Q: The target is an SCP2 domain-containing protein from Alphaproteobacteria, with this sequence: MSLDSITAEIRDKAQSMDANGKTIKIDFQGDGTIFIDGANTPPTVSNDDNDADVTLIISEENFEGLMDGSLNPQMAFMMGKLKIDGDMGLALKLGDLFS

The starting minibinder is: SEEELREAEERGPGEAFKFFLRQYQYATEEQKRRTRRRIEEMARRGASDEEIVAYINHAFLEYARRALQ

Modelled complex:
């Protein structure tokens, strides 16, 4: 998938997300970012590289695997393919993004 | 508890991951390192992804129980 396609899918999933006024960033390690701004209802989604309350650090390929179910998030996290920086409590809401 | 884990797993991978993250924060750094080493060993021995995930979930549930007793 392209960054634009992933962003569109995230925007769709964010419609039902409660980010509690917080911000979430997905950092594709030089291949772009997705920024979810929970100050809005529903949260807005952009590709701006802003500071966020929590950041997921993951390759684009591995993130696609999380979204389509081919990569298990516990395995990804324990093996270092997915890193979470910032508010771990907010990170719990990221499960809403995974298949 | 084991029942809560099973219920989270039944709801899907996102709920199972949320449950895992809640337990993970109670583990010591040594427990995290040891579990990672065992996961790598399991993968080398040909364990399925399902077996490895089950191990992760149950290991961190136990670590949390010890921390909260």
């Amino acid at each position: 998938m392209s960054l634009d396609s992933i962003t569109a899918e995230i925007r769709d999933k964010a419609q039902s997300m409660d980010a509690n006024g917080k911000t979430i960033k997905i950092d594709f390690q030089g291949d772009g970012t997705i920024f979810i701004d929970g100050a809005n209802t529903p949260p807005t989604v952009s590709n701006d590289d802003n500071d966020a309350d929590v950041t997921l650090i993951i390759s684009e390929e591995n993130f696609e695997g999380l979204m389509d179910g081919s990569l298990n998030p516990q395995m990804a996290f324990m093996m270092g393919k997915l890193k979470i920086d910032g508010d771990m409590g907010l990170a719990l809401k990221l499960g809403d993004l995974f298949s | 508890s084991e029942e809560e884990l099973r219920e989270a797993e039944e709801r899907g991978p996102g709920e199972a991951f949320k449950f895992f993250l809640r337990q993970y924060q109670y583990a010591t750094e040594e427990q995290k390192r040891r579990t990672r080493r065992r996961i790598e060993e399991m993968a080398r021995r040909g364990a399925s992804d399902e077996e490895i995930v089950a191990y992760i979930n149950h290991a961190f549930l136990e670590y949390a129980r010890r921390a909260l007793q």

A: All structures here are computed, and so is every verdict on whether a change helps binding; none is measured.

Q: What happens with F to Y at binder position 17 and I to G at 52?

A: The pair is predicted to destabilize the complex greatly. On helix 2, Y17 keeps the target's P73 and F98 but loses Q74, F77 and L82. On helix 4, glycine nearly abandons the target's M75. A hydroxyl in a greasy site and a missing side chain could both hurt. The starting design remains the template.

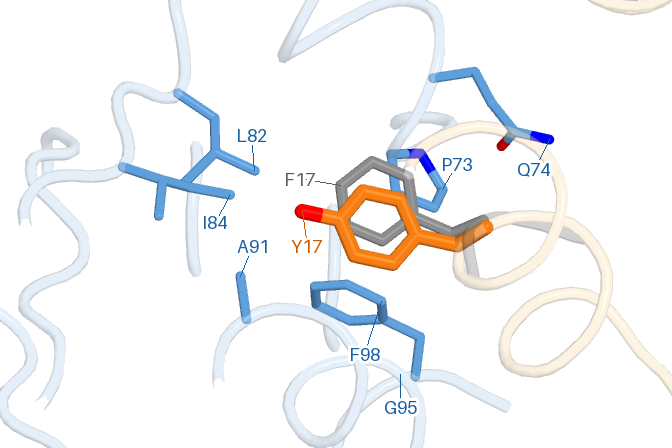
F to Y at 17 near the target's P73 and F98, with the old side chain gray, the new one orange and target residues blue. Throughout, dashed lines are the polar contacts of just the one model drawn; the description keeps to bonds found in a majority of the models.

Q: And F to W at 17, with T to V at 35?

A: This variant is predicted to stabilize the complex, and becomes the template. W17 gives up the target's Q74 and L82 but reaches I84 and G95, and hydrogen-bonds to the backbone of A91. On helix 3, V35 meets the target's M78 as threonine did, now without a polar group. Either replacement could contribute.

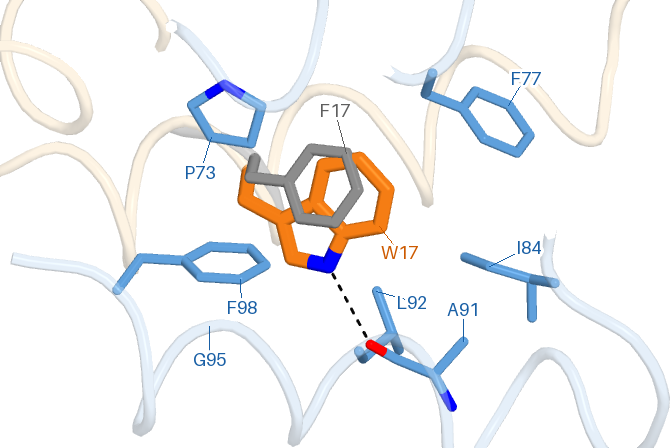
F to W at 17, among the target's F77, I84, A91 and F98.

Q: What about L to W at 21 and R to E at 34?

A: Together they are predicted to stabilize the complex, so both carry forward. On helix 2, W21 keeps leucine's contacts with the target's M88, A91 and L92, adds F77 and I84, and hydrogen-bonds to the M88 backbone. Position 34, on helix 3, makes no lasting contact either way, so fuller coverage of this hydrophobic patch is the likelier cause.

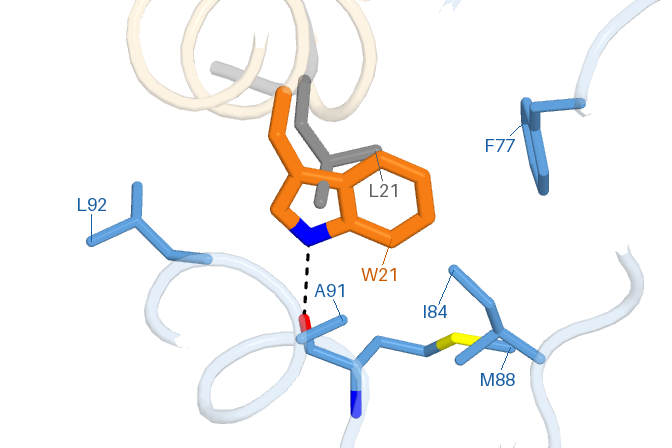
L to W at 21, with the target's F77, I84, M88, A91 and L92.

Q: How do R to K at 22 and Y to R at 24 fare?

A: They are predicted to destabilize the complex, and the template stays. Both lie on helix 2. K22 touches the target's L92 as arginine did, while R24 keeps F77 but loses M78. A charged chain probably covers these nonpolar residues less well than a ring.

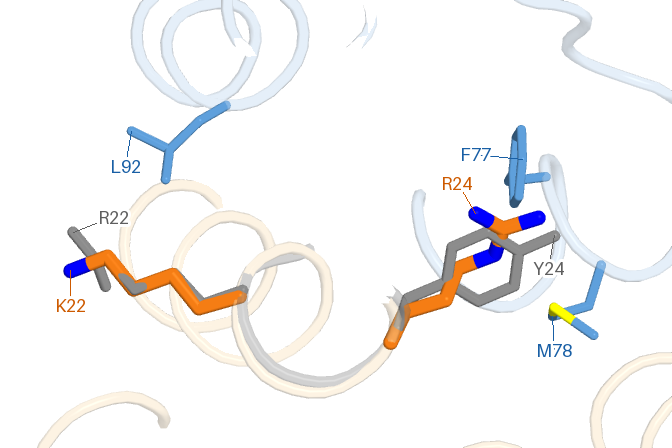
Y to R at 24 and R to K at 22, beside the target's F77, M78 and L92.

Q: Suppose Q goes to N at 25, and I to D at 56?

A: Strong destabilization is predicted, so neither is kept. Position 25, on helix 2, only grazes the target's M88 in both forms. On helix 4, I56 lies against the target's Q74, M75 and M78; aspartate hydrogen-bonds to Q74 but loses M75. That bond probably cannot repay placing a charge among methionines.

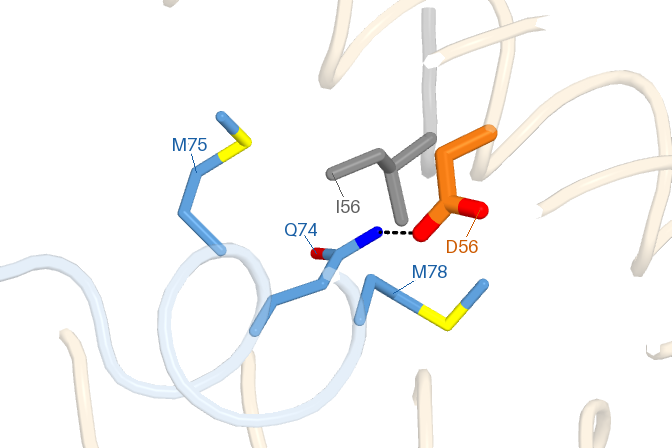
I to D at 56, facing the target's Q74, M75 and M78.

Q: What follows from P to N at 13 and L to I at 61?

A: The variant is predicted to stabilize the complex and takes over as the template. In it, N13 on helix 2 touches the target's P73 and makes a backbone-to-backbone hydrogen bond with S99, where proline had no stable contact. Replacing proline frees a backbone NH, which may help. Position 61, on helix 4, has no persistent contact before or after.

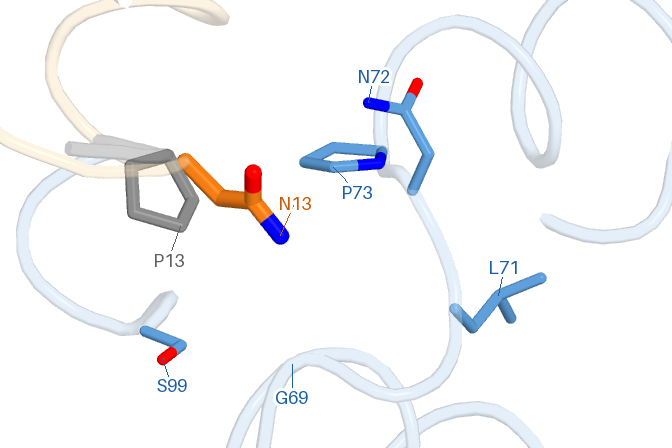
P to N at 13, near the target's P73 and S99.

Q: What do Y to P at 24 and F to Y at 60 do?

A: They are predicted to destabilize the complex severely and are dropped. Y24 covered the target's F77 and M78, and F60 on helix 4 also met M78. The variant has no reliable docked arrangement, so new contacts cannot be read. Proline may disrupt helix 2, though the added hydroxyl could also matter.

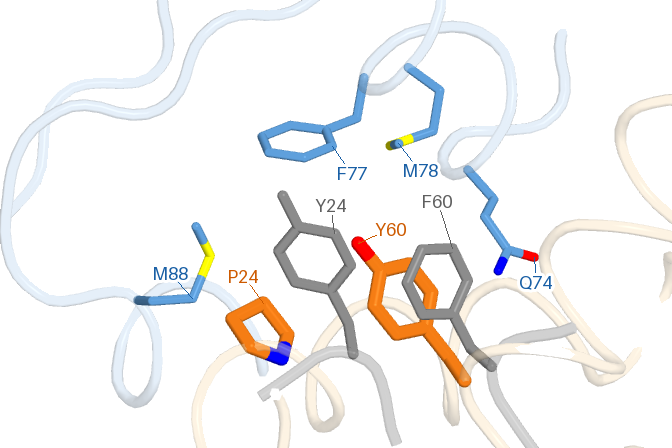
Y to P at 24 and F to Y at 60, with the target's F77 and M78.

Q: And K to R at 32, with I to F at 39?

A: This pair is predicted to destabilize the complex, leaving the template unchanged. Both are on helix 3. Residue 32 still just brushes the target's M78, and F39 meets M78 and M79 as isoleucine did. The binder's I56 loses the target's Q74, perhaps through crowding, but the contacts explain little.

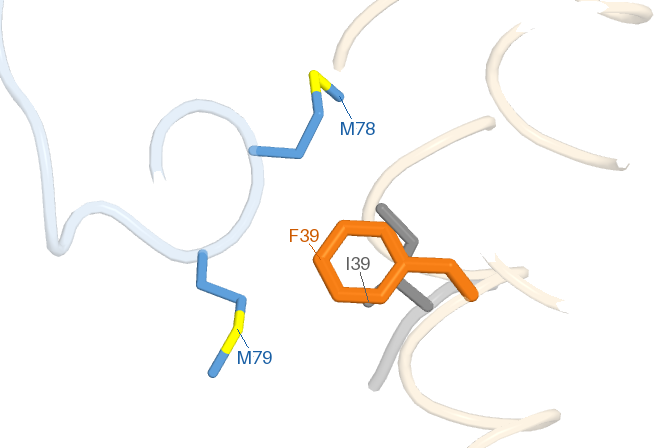
I to F at 39, against the target's M78 and M79.

Q: What about W to D at 21 and Y to I at 24?

A: The prediction is a large destabilization, and both are discarded. D21 touches only the target's G89 and L92, losing most of tryptophan's patch and its hydrogen bond. I24 trades the target's M78 for M88, and the binder's W17 slips off Q74 and F77. Removing both rings seems to let the binder shift.

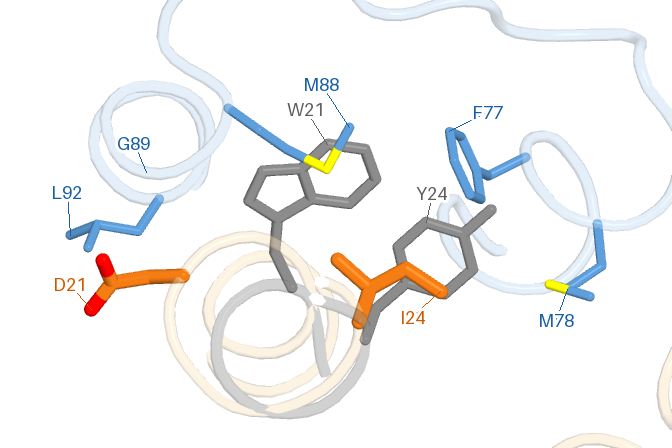
W to D at 21 and Y to I at 24, with the old binder overlaid on the new pose, near the target's F77, M88 and L92.

Q: What if S becomes L at 1, and W returns to F at 17?

A: The complex is predicted to be about as stable as before, and the template is retained. Position 1, in a loop, has no regular contact either way. F17 holds only the target's P73 and F98 and loses the bond to A91, while the binder's N13 gains a hydrogen bond to S99. Tryptophan's wider reach therefore seems dispensable in this template.

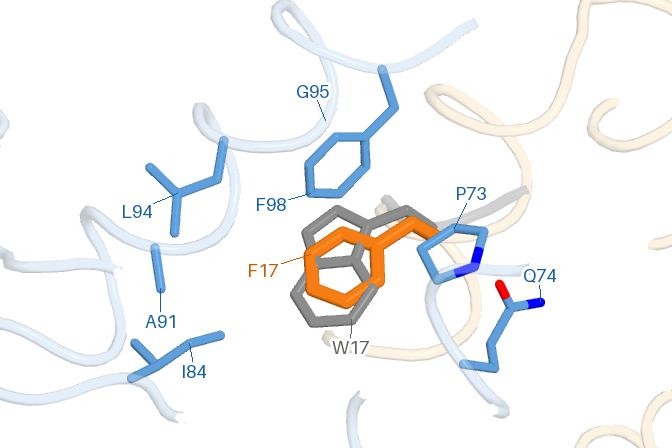
W to F at 17, near the target's P73, A91 and F98.

Q: How about K to S at 18 and R to W at 22?

A: These helix 2 replacements are predicted to destabilize the complex and are not adopted. K18 lies along the target's L92 and G95 and forms a salt bridge with D96; serine offers only a hydrogen bond to the L92 backbone. W22 simply keeps the L92 contact. The lost salt bridge is a plausible cause.

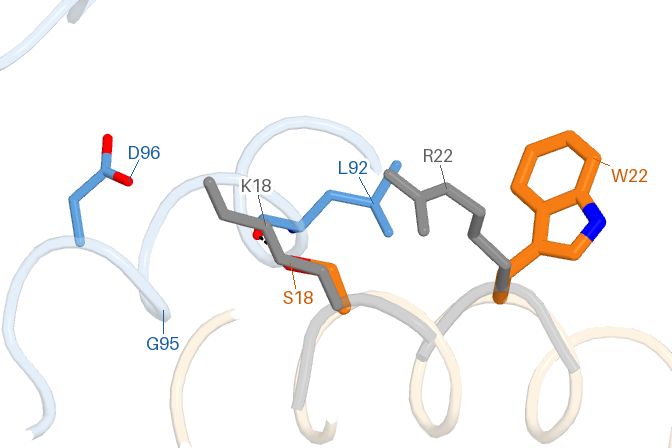
K to S at 18 and R to W at 22, with the target's L92, G95 and D96.

Q: And A to L at 16, with K to E at 18?

A: Destabilization is predicted, so the template stands. Position 16, on helix 2, scarcely reaches the target's Q74 with either side chain. E18 keeps the target's L92 but loses G95 and the salt bridge, probably because an acid cannot pair with D96.

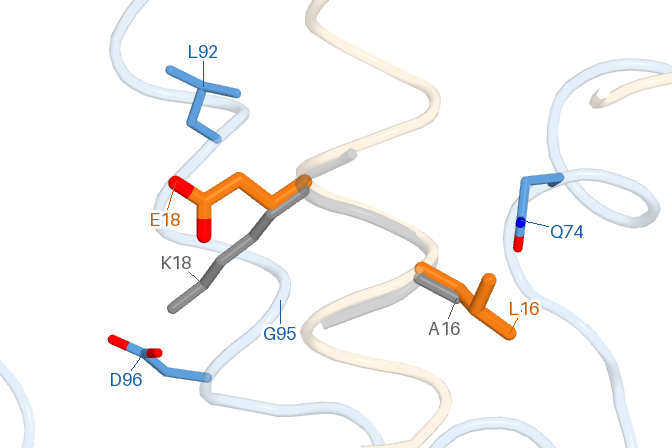
K to E at 18 and A to L at 16, near the target's Q74, L92 and D96.

Q: What comes of N to L at 13 and F to M at 20?

A: The variant is predicted to destabilize the complex and is set aside. L13 preserves the target's P73 and the backbone bond to S99, and adds G69. On helix 2, F20 spanned the target's Q74, F77 and M78, whereas methionine reaches only Q74. Losing that ring looks the likelier cost.

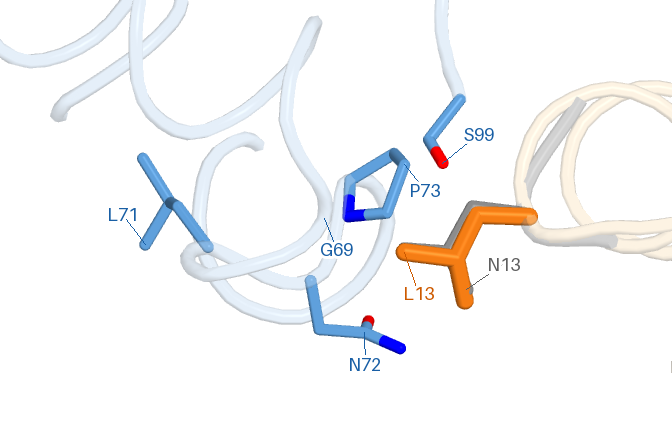
N to L at 13, beside the target's G69, P73 and S99.

Q: What about F to T at 20 and I to Y at 52?

A: They are predicted to destabilize the complex sharply, and neither is kept. No dependable pose emerges. Threonine is probably too small to cover the target's F77 and M78, and tyrosine may be too bulky where I52 met M75.

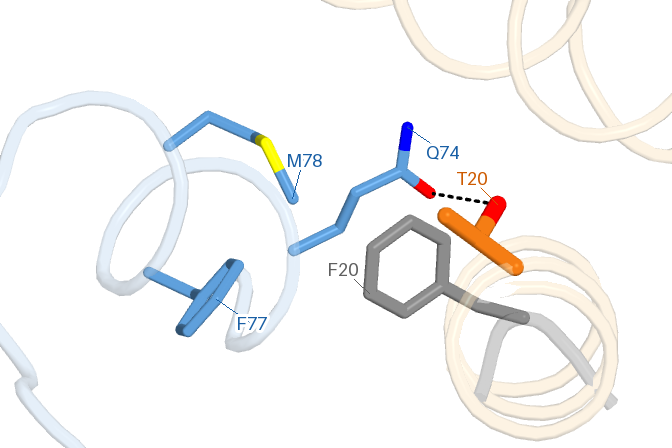
F to T at 20, with the target's Q74, F77 and M78.

Q: And K to D at 18, with R to F at 36?

A: A large destabilization is predicted, and the template holds. Like glutamate, D18 keeps the target's L92 but loses G95 and the D96 salt bridge. On helix 3, position 36 moves from the target's M78 to M79. Charge mismatch at 18 may be only part of the cost.

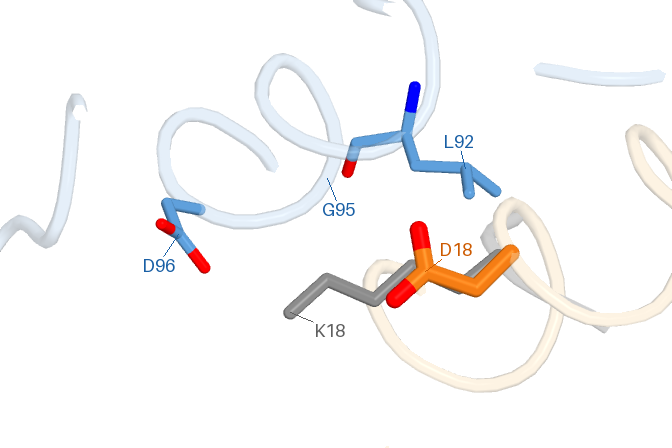
K to D at 18, near the target's L92, G95 and D96.

Q: What about R to F at 36, with I to V at 56?

A: This too is predicted to destabilize the complex greatly, and is dropped. F36 here retains the target's M78, but the shorter V56 loses Q74 and M75, and the binder's Y24 comes off M78. Valine may underfill the site, although F36 appears in both of these poor variants and is also suspect.

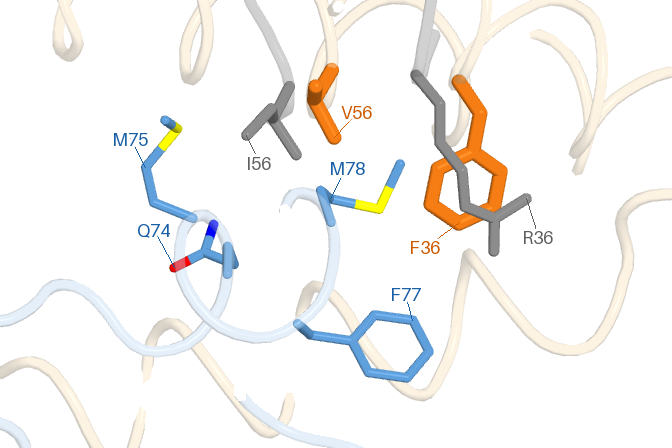
I to V at 56 and R to F at 36, around the target's Q74, M75 and M78.

Q: Which design is best overall?

A: The template carrying N13, W17, W21, E34, V35 and I61. It is predicted to stabilize the complex greatly relative to the start, with a confidently modelled interface.

Its sequence is: SEEELREAEERGNGEAWKFFWRQYQYATEEQKREVRRRIEEMARRGASDEEIVAYINHAFIEYARRALQ

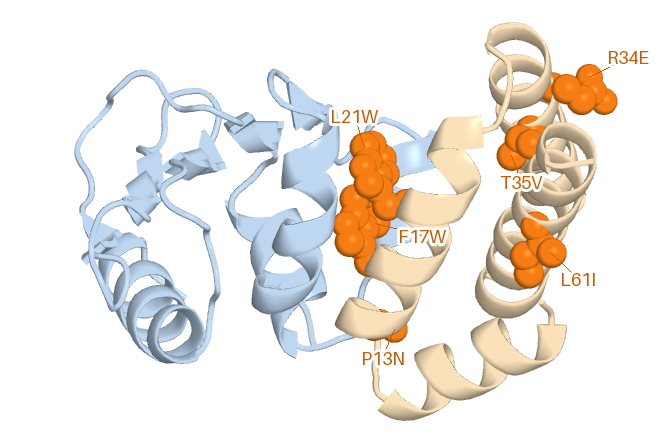
The final complex, with the target pale blue, the binder pale orange and side chains that differ from the start as orange spheres.

Q: What does this target want from a binder?

A: The predictions favor broad hydrophobic coverage, though paired replacements leave individual roles inferred. On binder helix 2, that means W or F at 17 against the target's P73 and F98, tryptophan at 21 across F77, I84 and M88, and aromatic rings at 20 and 24 over F77 and M78. At the edge, they favor lysine at 18 for the target's D96, and asparagine over proline at 13 near S99.

On helices 3 and 4, they favor isoleucines at 39, 52 and 56 against the target's methionines 75, 78 and 79, with V35, R36 and F60 retained beside M78. They disfavor acids at 18, 21 and 56, replacing the rings at 20 and 24, shrinking 52 or 56, and new aromatic bulk at 36, 39 or 52.